Mutants of a minibinder against a Bacillaceae HTH-type transcription regulator

The target is an HTH-type transcription regulator from Bacillaceae.

Target sequence: MKNTLLEAMDVFKDVFFYGHQIIEEELTHEFRDLSPEQLAVLIIIDLTGPLTSKEIAEYQRTHKSAVSNRLKKLQQKNLIQFKESDKDSRLKYVHFSEEGKAKMKAYQEEVHTYFTALFSDFEAQEVAQFYQLMNKIRERLRQYTSVKISEHKRSLEK

Starting binder sequence: SERLKRVRRLYLMRKVKALLIAVLEELIEEAERDGDEEAAEAYREPAEEFTREYEEDLAEYERLAA

Modelled complex:
Amino acid sequence: MKNTLLEAMDVFKDVFFYGHQIIEEELTHEFRDLSPEQLAVLIIIDLTGPLTSKEIAEYQRTHKSAVSNRLKKLQQKNLIQFKESDKDSRLKYVHFSEEGKAKMKAYQEEVHTYFTALFSDFEAQEVAQFYQLMNKIRERLRQYTSVKISEHKRSLEK
Amino acid sequence: SERLKRVRRLYLMRKVKALLIAVLEELIEEAERDGDEEAAEAYREPAEEFTREYEEDLAEYERLAA
């Protein structure tokens, strides 16, 4: 039903708002001093593996000069390092440093521990149903994102 | 700091709204191809509302991030 889907979209937005608020207010994490764009670089690298600065700029839908500034700040904090490609030494990939890996792992463990405890009373059947639905949604959104968003929504992502 | 927390929240909420807008715009296009103008109009209203919210979040983000 169309109204139920629209209601679910509002609930989804609220879930992200409250979840983020918990992370910011209740958790002590290693990245509290980063801008959202700097933190997003780390999250992208964690999700996809190493990327060039050009690829990061495409993900963030911004100028390469802005990405260069973000990478400089992250490097100054010893969170990332640059490595040359084995296939083409002109290509430089952004990797976590060893300190960056440790801090990302600590961050993820803190979030996981808190939310696991918060939802510990959910029945296993509820968790399984949620997982199945989330996978279905993820697959649908991948289809739309890879084809449509990169071409159509660039102007919205300044 | 409280400013940085707000900036990160605005960034996240802007991205979430951009995703919802993109999904609604695909639904509108599909409804239009199918000739279902009632469905298309039903999706346009929330798409416009999320777009206004997105623009407000972006404007506030730019003021605080500057």
């Amino acid at each position: 039903m169309k109204n139920t889907l629209l209601e679910a979209m509002d609930v989804f937005k609220d879930v992200f708002f409250y979840g983020h608020q918990i992370i910011e207010e209740e958790l002590t994490h290693e990245f509290r001093d980063l801008s959202p764009e700097q933190l997003a670089v780390l999250i992208i690298i964690d999700l996809t593996g190493p990327l060039t600065s050009k690829e990061i700029a495409e993900y963030q839908r911004t100028h390469k000069s802005a990405v260069s500034n973000r990478l400089k700040k992250l490097q100054q904090k010893n969170l990332i390092q640059f490595k040359e490609s084995d296939k083409d030494s002109r290509l430089k990939y952004v990797h976590f440093s060893e300190e960056g890996k440790a801090k990302m792992k600590a961050y993820q463990e803190e979030v996981h521990t808190y939310f696991t405890a918060l939802f510990s009373d959910f029945e296993a059947q509820e968790v399984a149903q949620f997982y199945q639905l989330m996978n279905k949604i993820r697959e649908r959104l991948r289809q739309y994102t890879s084809v449509k968003i990169s071409e159509h929504k660039r102007s919205l992502e300044k | 700091s409280e400013r940085l927390k707000r900036v990160r929240r605005l960034y996240l909420m802007r991205k979430v709204k951009a995703l919802l807008i993109a999904v609604l715009e695909e639904l509108i296009e599909e409804a239009e191809r199918d000739g279902d103008e009632e469905a298309a109009e039903a999706y346009r209203e929330p798409a416009e509302e999320f777009t206004r919210e997105y623009e407000e979040d972006l404007a506030e983000y730019e003021r605080l991030a500057a």

All structures and binding outcomes here are computed predictions, with no laboratory measurement behind them.

1. Q: With the starting design as the incumbent, what does L4->E in the binder's first helix do? A: Predicted binding is weaker. Binder L4 rests against D33 in a target loop, whereas the mutant cannot be placed reliably on the target. Glutamate would bring a negative charge close to that aspartate, so repulsion is a plausible cause. The incumbent stays.

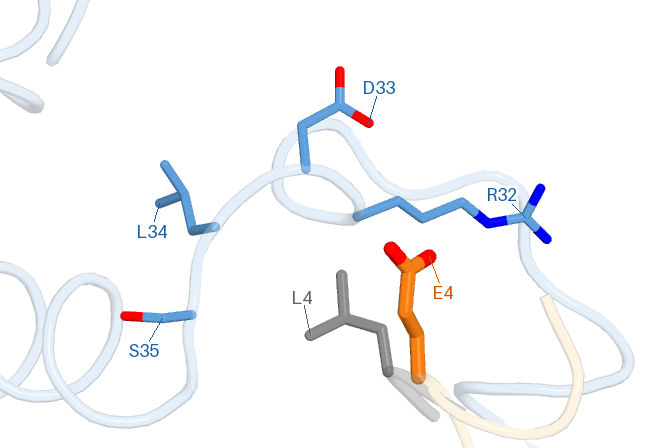
Binder mutation L4->E is shown near target R32, D33, L34 and S35, with the old side chain gray, the new one orange and target residues blue. Only one of the repeated predictions is pictured each time, with dashes for its possible hydrogen bonds; the text follows the consensus of the predictions, so the two can differ.

2. Q: How does the binder fare with R9->K and K15->A in the first helix and Y61->H in the second? A: The mutant scores below the incumbent, and its placement is uncertain. In the incumbent, R9 lies against target F17 and H20, K15 has no consistent partner, and Y61 touches target P36 and hydrogen-bonds to E37. Either contact site could be disturbed, but the three effects cannot be separated. None of the mutations is kept.

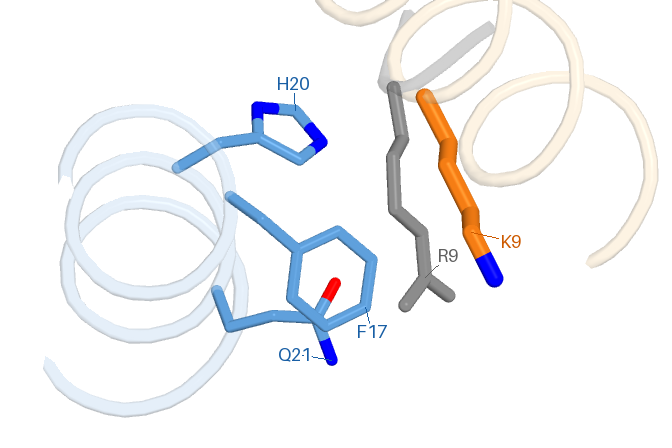
Binder mutation R9->K is shown beside target F17, H20 and Q21.

3. Q: What follows from pairing A18->M, in the binder's first helix, with Y61->K? A: Predicted binding is reduced, and no dependable model of the complex emerges. Binder A18 has no lasting contact to lose. Lysine at 61 could in principle pair with target E37, but it lacks the ring that lies against target P36. That may be the cost, although the methionine could also contribute. Both are dropped.

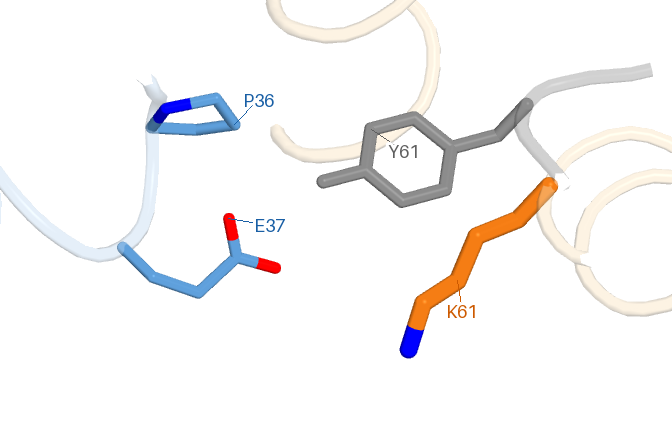
Binder mutation Y61->K is shown with target P36 and E37.

4. Q: What is the effect of R9->T alone on the binder? A: Predicted binding is much stronger. Threonine keeps the contacts with target F17 and H20 and adds hydrogen bonds to target H20 and Q21, including a backbone bond with H20. A short hydroxyl-bearing side chain seems to let the helix settle against these polar groups in a way that the long, charged arginine does not. This mutant becomes the incumbent.

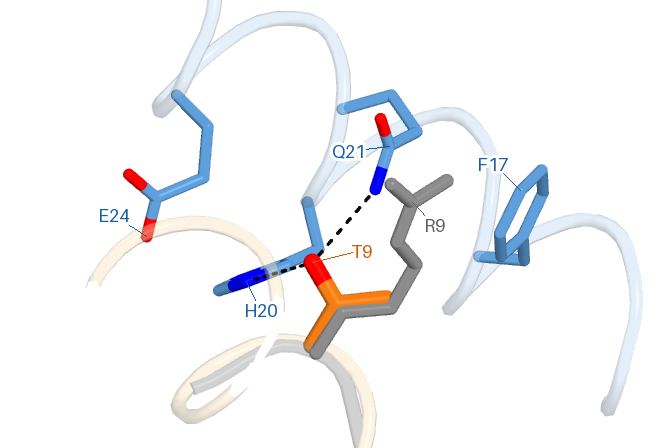
Binder mutation R9->T is shown among target F17, H20, Q21 and E24.

5. Q: What happens with V7->W and R8->H in the binder's first helix, plus A42->Y in its second? A: There is a large predicted loss. Binder R8 forms a salt bridge with target E24 and hydrogen-bonds to the backbone of target R32 and L34. Histidine retains only the L34 bond among these, while touching target P36 and L39. Binder W7 adds contact with target S35, and binder Y42 reaches target K2, N3 and L6, hydrogen-bonding to N3. The new contacts may fail to repay the loss of arginine's polar network, though no single mutation is isolated. The incumbent stands.

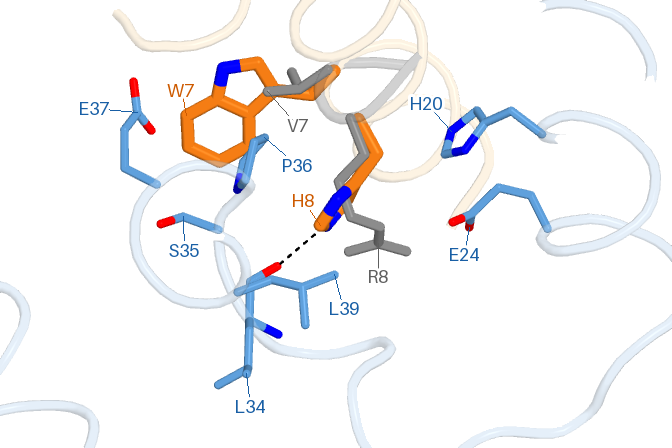
Binder mutations R8->H and V7->W are shown with target residues including E24, L34, S35, P36 and L39.

6. Q: How does Y61->W, an exchange of aromatic rings, affect the binder? A: It scores below the incumbent. Tyrosine meets target P36 and hydrogen-bonds to target E37, while tryptophan maintains no contact with the target. The larger ring probably fits this spot poorly, so being aromatic is not enough. Y61 is retained.

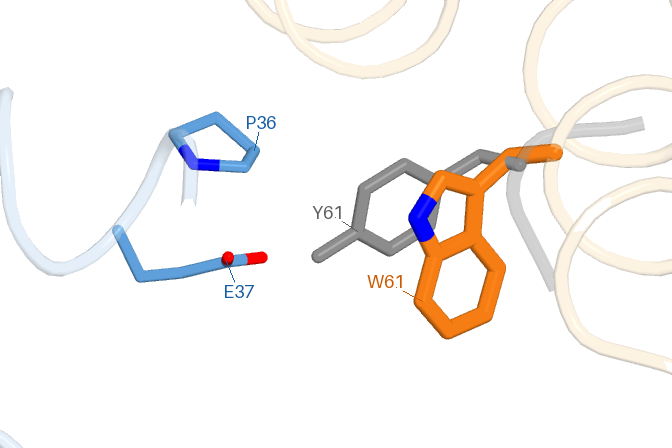
Binder mutation Y61->W is shown next to target P36 and E37.

7. Q: Where does a binder carrying R8->W, T9->R and Y61->V rank? A: It scores far below the incumbent, with no trustworthy bound arrangement. The mutations remove the side chains that bond to target E24 and the nearby loop, to target H20 and Q21, and to target E37. Mutant 4 already shows that arginine is less favorable than threonine at 9, but the shares of the other two mutations are unknown. All three are discarded.

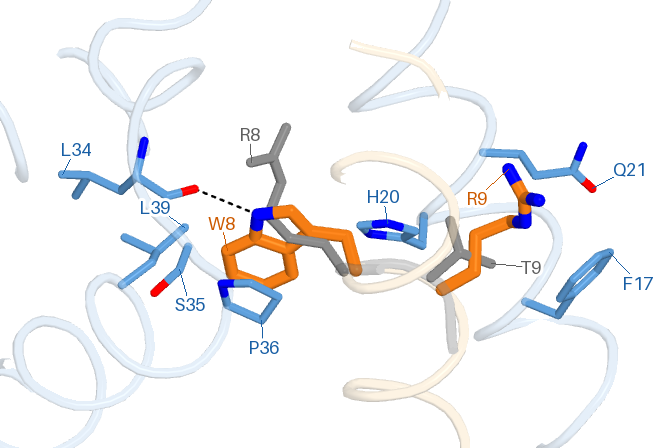
Binder mutations R8->W and T9->R are shown with target residues including F17, H20, Q21, L34 and P36.

8. Q: What does L4->M do to the binder? A: Predicted binding is reduced. Leucine sits against target D33, whereas methionine only grazes the surrounding target residues R32, L34, S35 and P36. Charge cannot explain this result. Taken with mutant 1, it suggests that the loop prefers leucine's compact, branched shape to a more flexible chain. L4 stays.

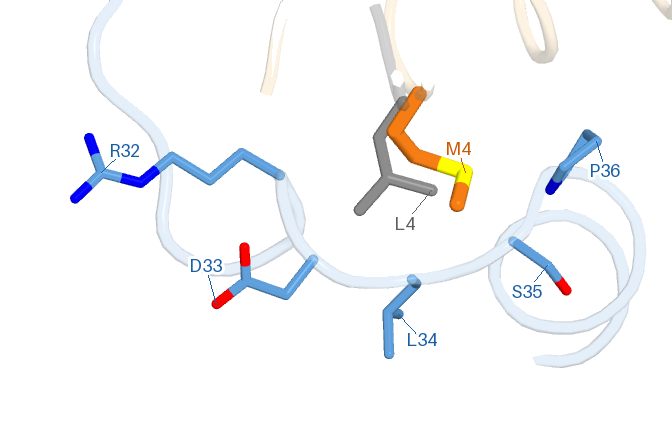
Binder mutation L4->M is shown along target residues R32 to P36.

9. Q: What comes of K5->R and T9->S in the binder's first helix together with P46->K in its second? A: Predicted binding is improved. Binder K46 keeps proline's contact with target L6 and adds a salt bridge to target D10; replacing proline may also steady the helix. Binder L20 now reaches target F12 and binder F50 reaches target M9. A like-charge approach between binder E2 and target E25 disappears, while another appears between binder E49 and target D10. Binder R5 still touches target E24 but loses lysine's bonds to target E24 and E25, and binder S9 keeps only the backbone hydrogen bond with target H20. The contacts point to K46 as the likeliest contributor, without proving it. All three mutations pass into the new incumbent.

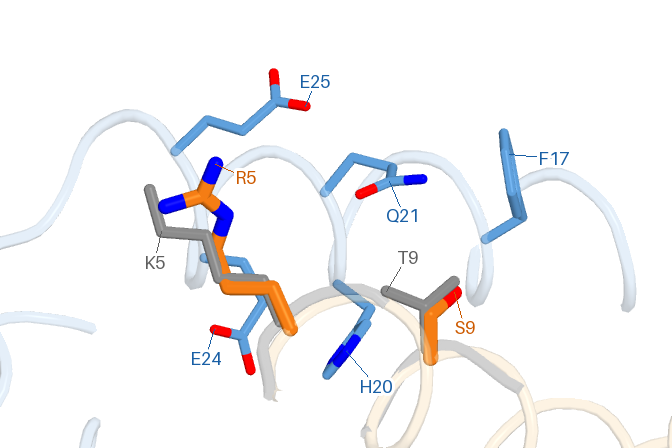
Binder mutations T9->S and K5->R are shown with target F17, H20, Q21, E24 and E25.

10. Q: How does L24->Y, late in the binder's first helix, compare? A: Predicted binding is much weaker. Leucine makes a nonpolar contact with target M9, and with tyrosine the binder has no well-defined position on the target. A rigid ring with a polar tip may be too bulky for this site, but there is no reliable structure to confirm that. The incumbent keeps L24.

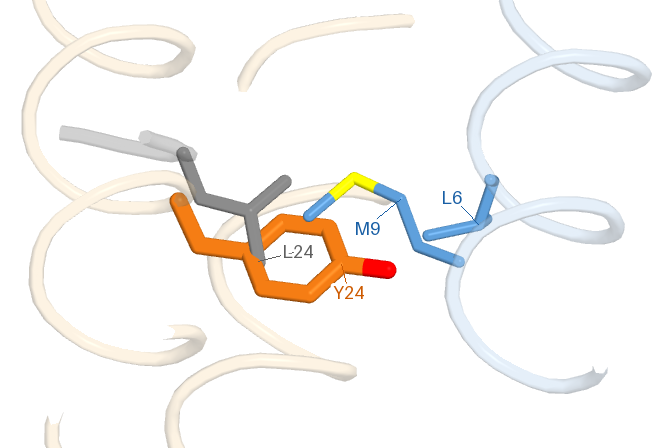
Binder mutation L24->Y is shown near target L6 and M9.

11. Q: What results from S9->N, Y11->K and A42->M in the binder? A: The predicted loss is large. Binder Y11, in the first helix, covers target P36, E37 and A40, and lysine trades that packing for a salt bridge to E37. Binder N9 still hydrogen-bonds to target H20, though the backbone bond is gone, and binder M42 gains contact with target K2, N3 and L6. Losing the broad tyrosine surface is a reasonable suspect, but the other mutations may share the blame. None is carried forward.

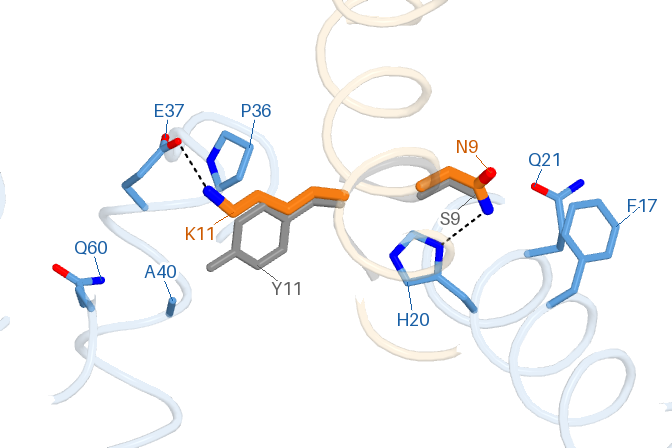
Binder mutations Y11->K and S9->N are shown with target residues including H20, Q21, P36, E37 and A40.

12. Q: What do E26->I in the binder's first helix and F50->A in its second do together? A: Predicted binding is sharply reduced, and the complex cannot be modelled with confidence. Binder E26 has no persistent contact in this incumbent, while binder F50 lies across target M9 and K13. Alanine would leave a gap where that ring sits, which is the more obvious explanation, although it is not tested alone. The incumbent remains.

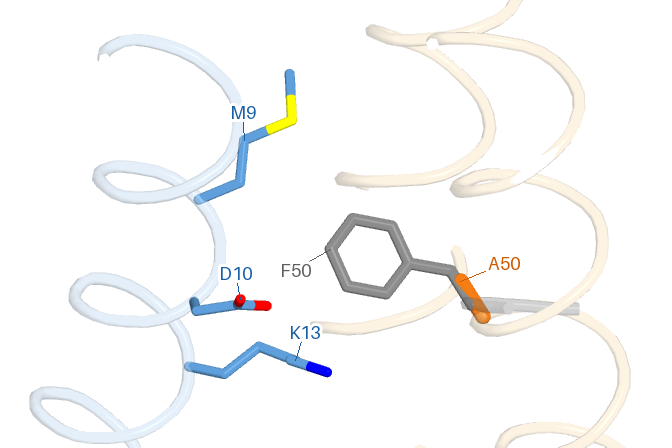
Binder mutation F50->A is shown beside target M9, D10 and K13.

13. Q: How does the binder respond to L24->M? A: The mutant scores below the incumbent. Methionine keeps the contact with target M9 and adds target L6, and binder L20 gains contact with target K13. These contacts do not explain the loss, and they show that touching more of the target need not improve a prediction. Leucine is kept.

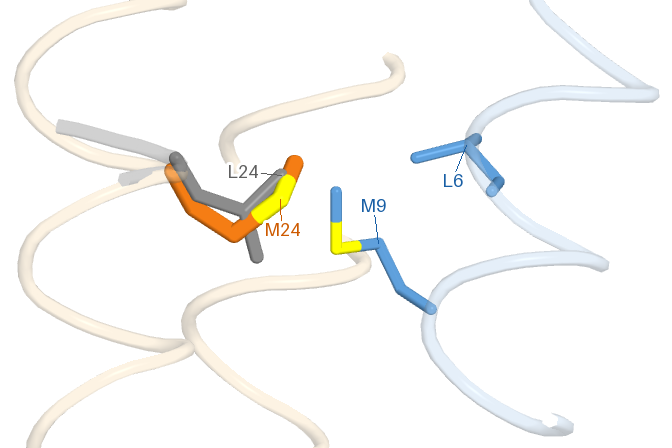
Binder mutation L24->M is shown with target L6 and M9.

14. Q: What is the outcome of R5->K with V7->M in the binder's first helix? A: There is a predicted gain. The restored lysine lies against target E24 as arginine does, and methionine meets target P36 as valine does, so the contacts offer no clear reason. Methionine generally suits a helix better than beta-branched valine, which might help, but neither mutation can be credited alone. The mutant becomes the incumbent with both.

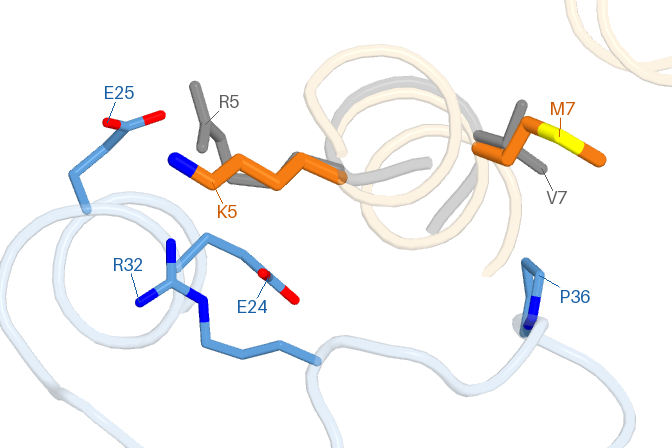
Binder mutations R5->K and V7->M are shown with target E24, E25, R32 and P36.

15. Q: What happens when S9->Y is combined with D36->E in the binder's loop? A: Predicted binding is weaker. In this incumbent, S9 has a backbone hydrogen bond with target H20 and also bonds to target Q21. Tyrosine keeps the former and leans on target F17 and H20, but gives up Q21. Binder E36 loses aspartate's faint contact with target K2. The result fits a preference for a small hydroxyl side chain at 9, though the loop mutation may matter too. Neither is adopted.

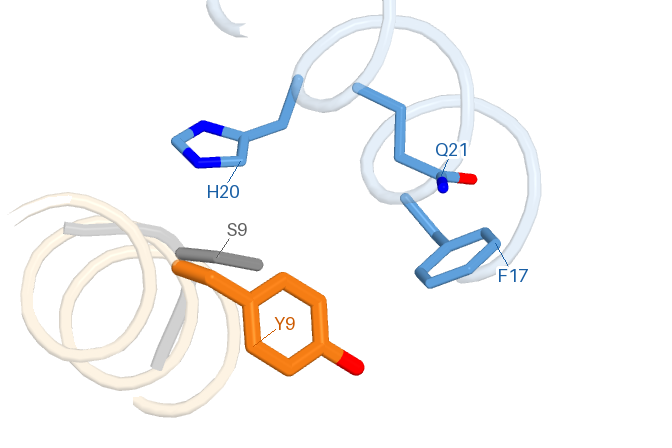
Binder mutation S9->Y is shown near target F17, H20 and Q21.

16. Q: How does the binder fare when D36->E is paired with L4->E? A: It scores far below the incumbent. Binder E36 forms a salt bridge with target K2 this time, but binder E4 leaves target D33 and only brushes target R32. Nearby, binder K5 loses target E24, binder M7 loses target P36, and binder R8 loses its hydrogen bond to the backbone of target L34. Since L4->E is also unfavorable alone, it probably loosens this whole end of the helix. The pair is rejected.

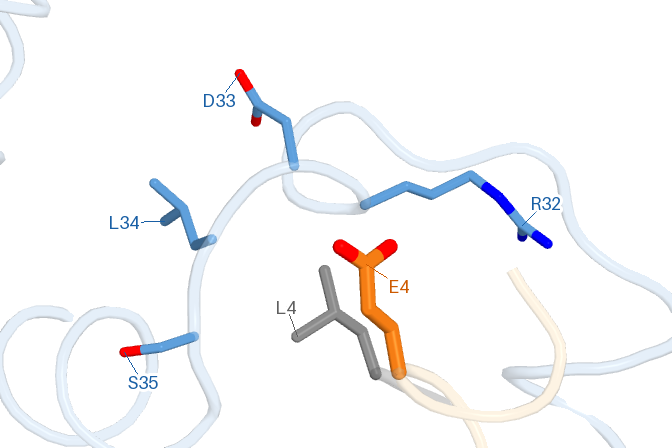
Binder mutation L4->E is shown beside target R32, D33, L34 and S35.

17. Q: What does Y61->F do to the binder? A: Predicted binding is essentially unchanged. Phenylalanine stays against target P36 but no longer touches or hydrogen-bonds to target E37. The hydroxyl therefore appears to add little, and comparison with tryptophan suggests that ring size matters more. The incumbent keeps its tyrosine.

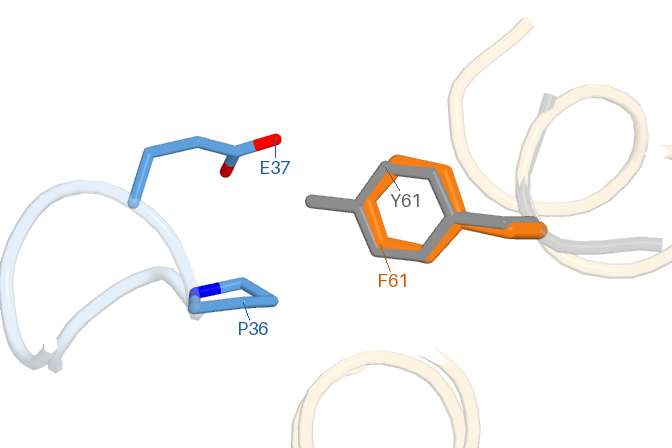
Binder mutation Y61->F is shown with target P36 and E37.

The best design overall is mutant 14. It differs from the start by V7->M, R9->S and P46->K, with position 5 back at lysine. Its predicted binding is much stronger than that of the starting design, and its interface is modelled with confidence.

Final binder sequence: SERLKRMRSLYLMRKVKALLIAVLEELIEEAERDGDEEAAEAYREKAEEFTREYEEDLAEYERLAA

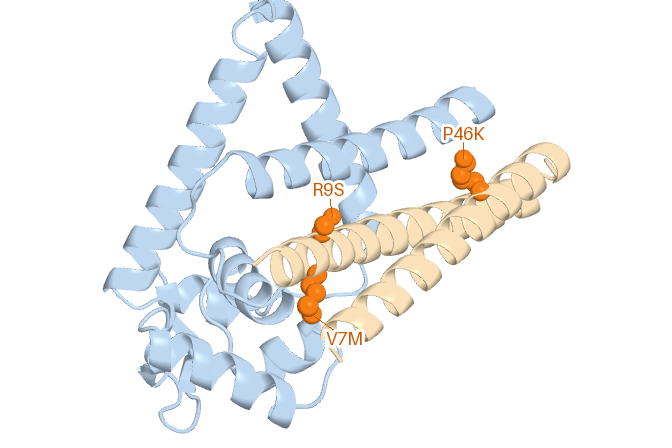
The whole final complex is shown with the target pale blue, the binder pale orange and the side chains that differ from the start as orange spheres.

Against this target, the predictions favor a small hydroxyl side chain, threonine or serine, at binder position 9, facing target H20 and Q21. The large gain from R9->T alone is the clearest evidence. Around the target's R32 to E37 stretch, they favor leucine at binder position 4 and a single aromatic ring, tyrosine or phenylalanine, at 61. Against target M9, they favor leucine at binder position 24.

Combined mutations give less direct support to binder R8, which links target E24 and the loop backbone, and to binder Y11 and F50, which supply broad aromatic surfaces. The same caution applies to binder M7 against target P36 and binder K46 opposite target D10. Binder L12, M13, V16, L20 and V23 form a nonpolar strip along the target helix from M9 to H20, although no mutant tests them.

The predictions disfavor glutamate or methionine at binder position 4, arginine and probably other large side chains at 9, tyrosine or methionine at 24, and tryptophan at 61. They also argue against giving up binder R8 or Y11 in exchange for extra contacts at position 42, since both mutants that make that trade show large predicted losses.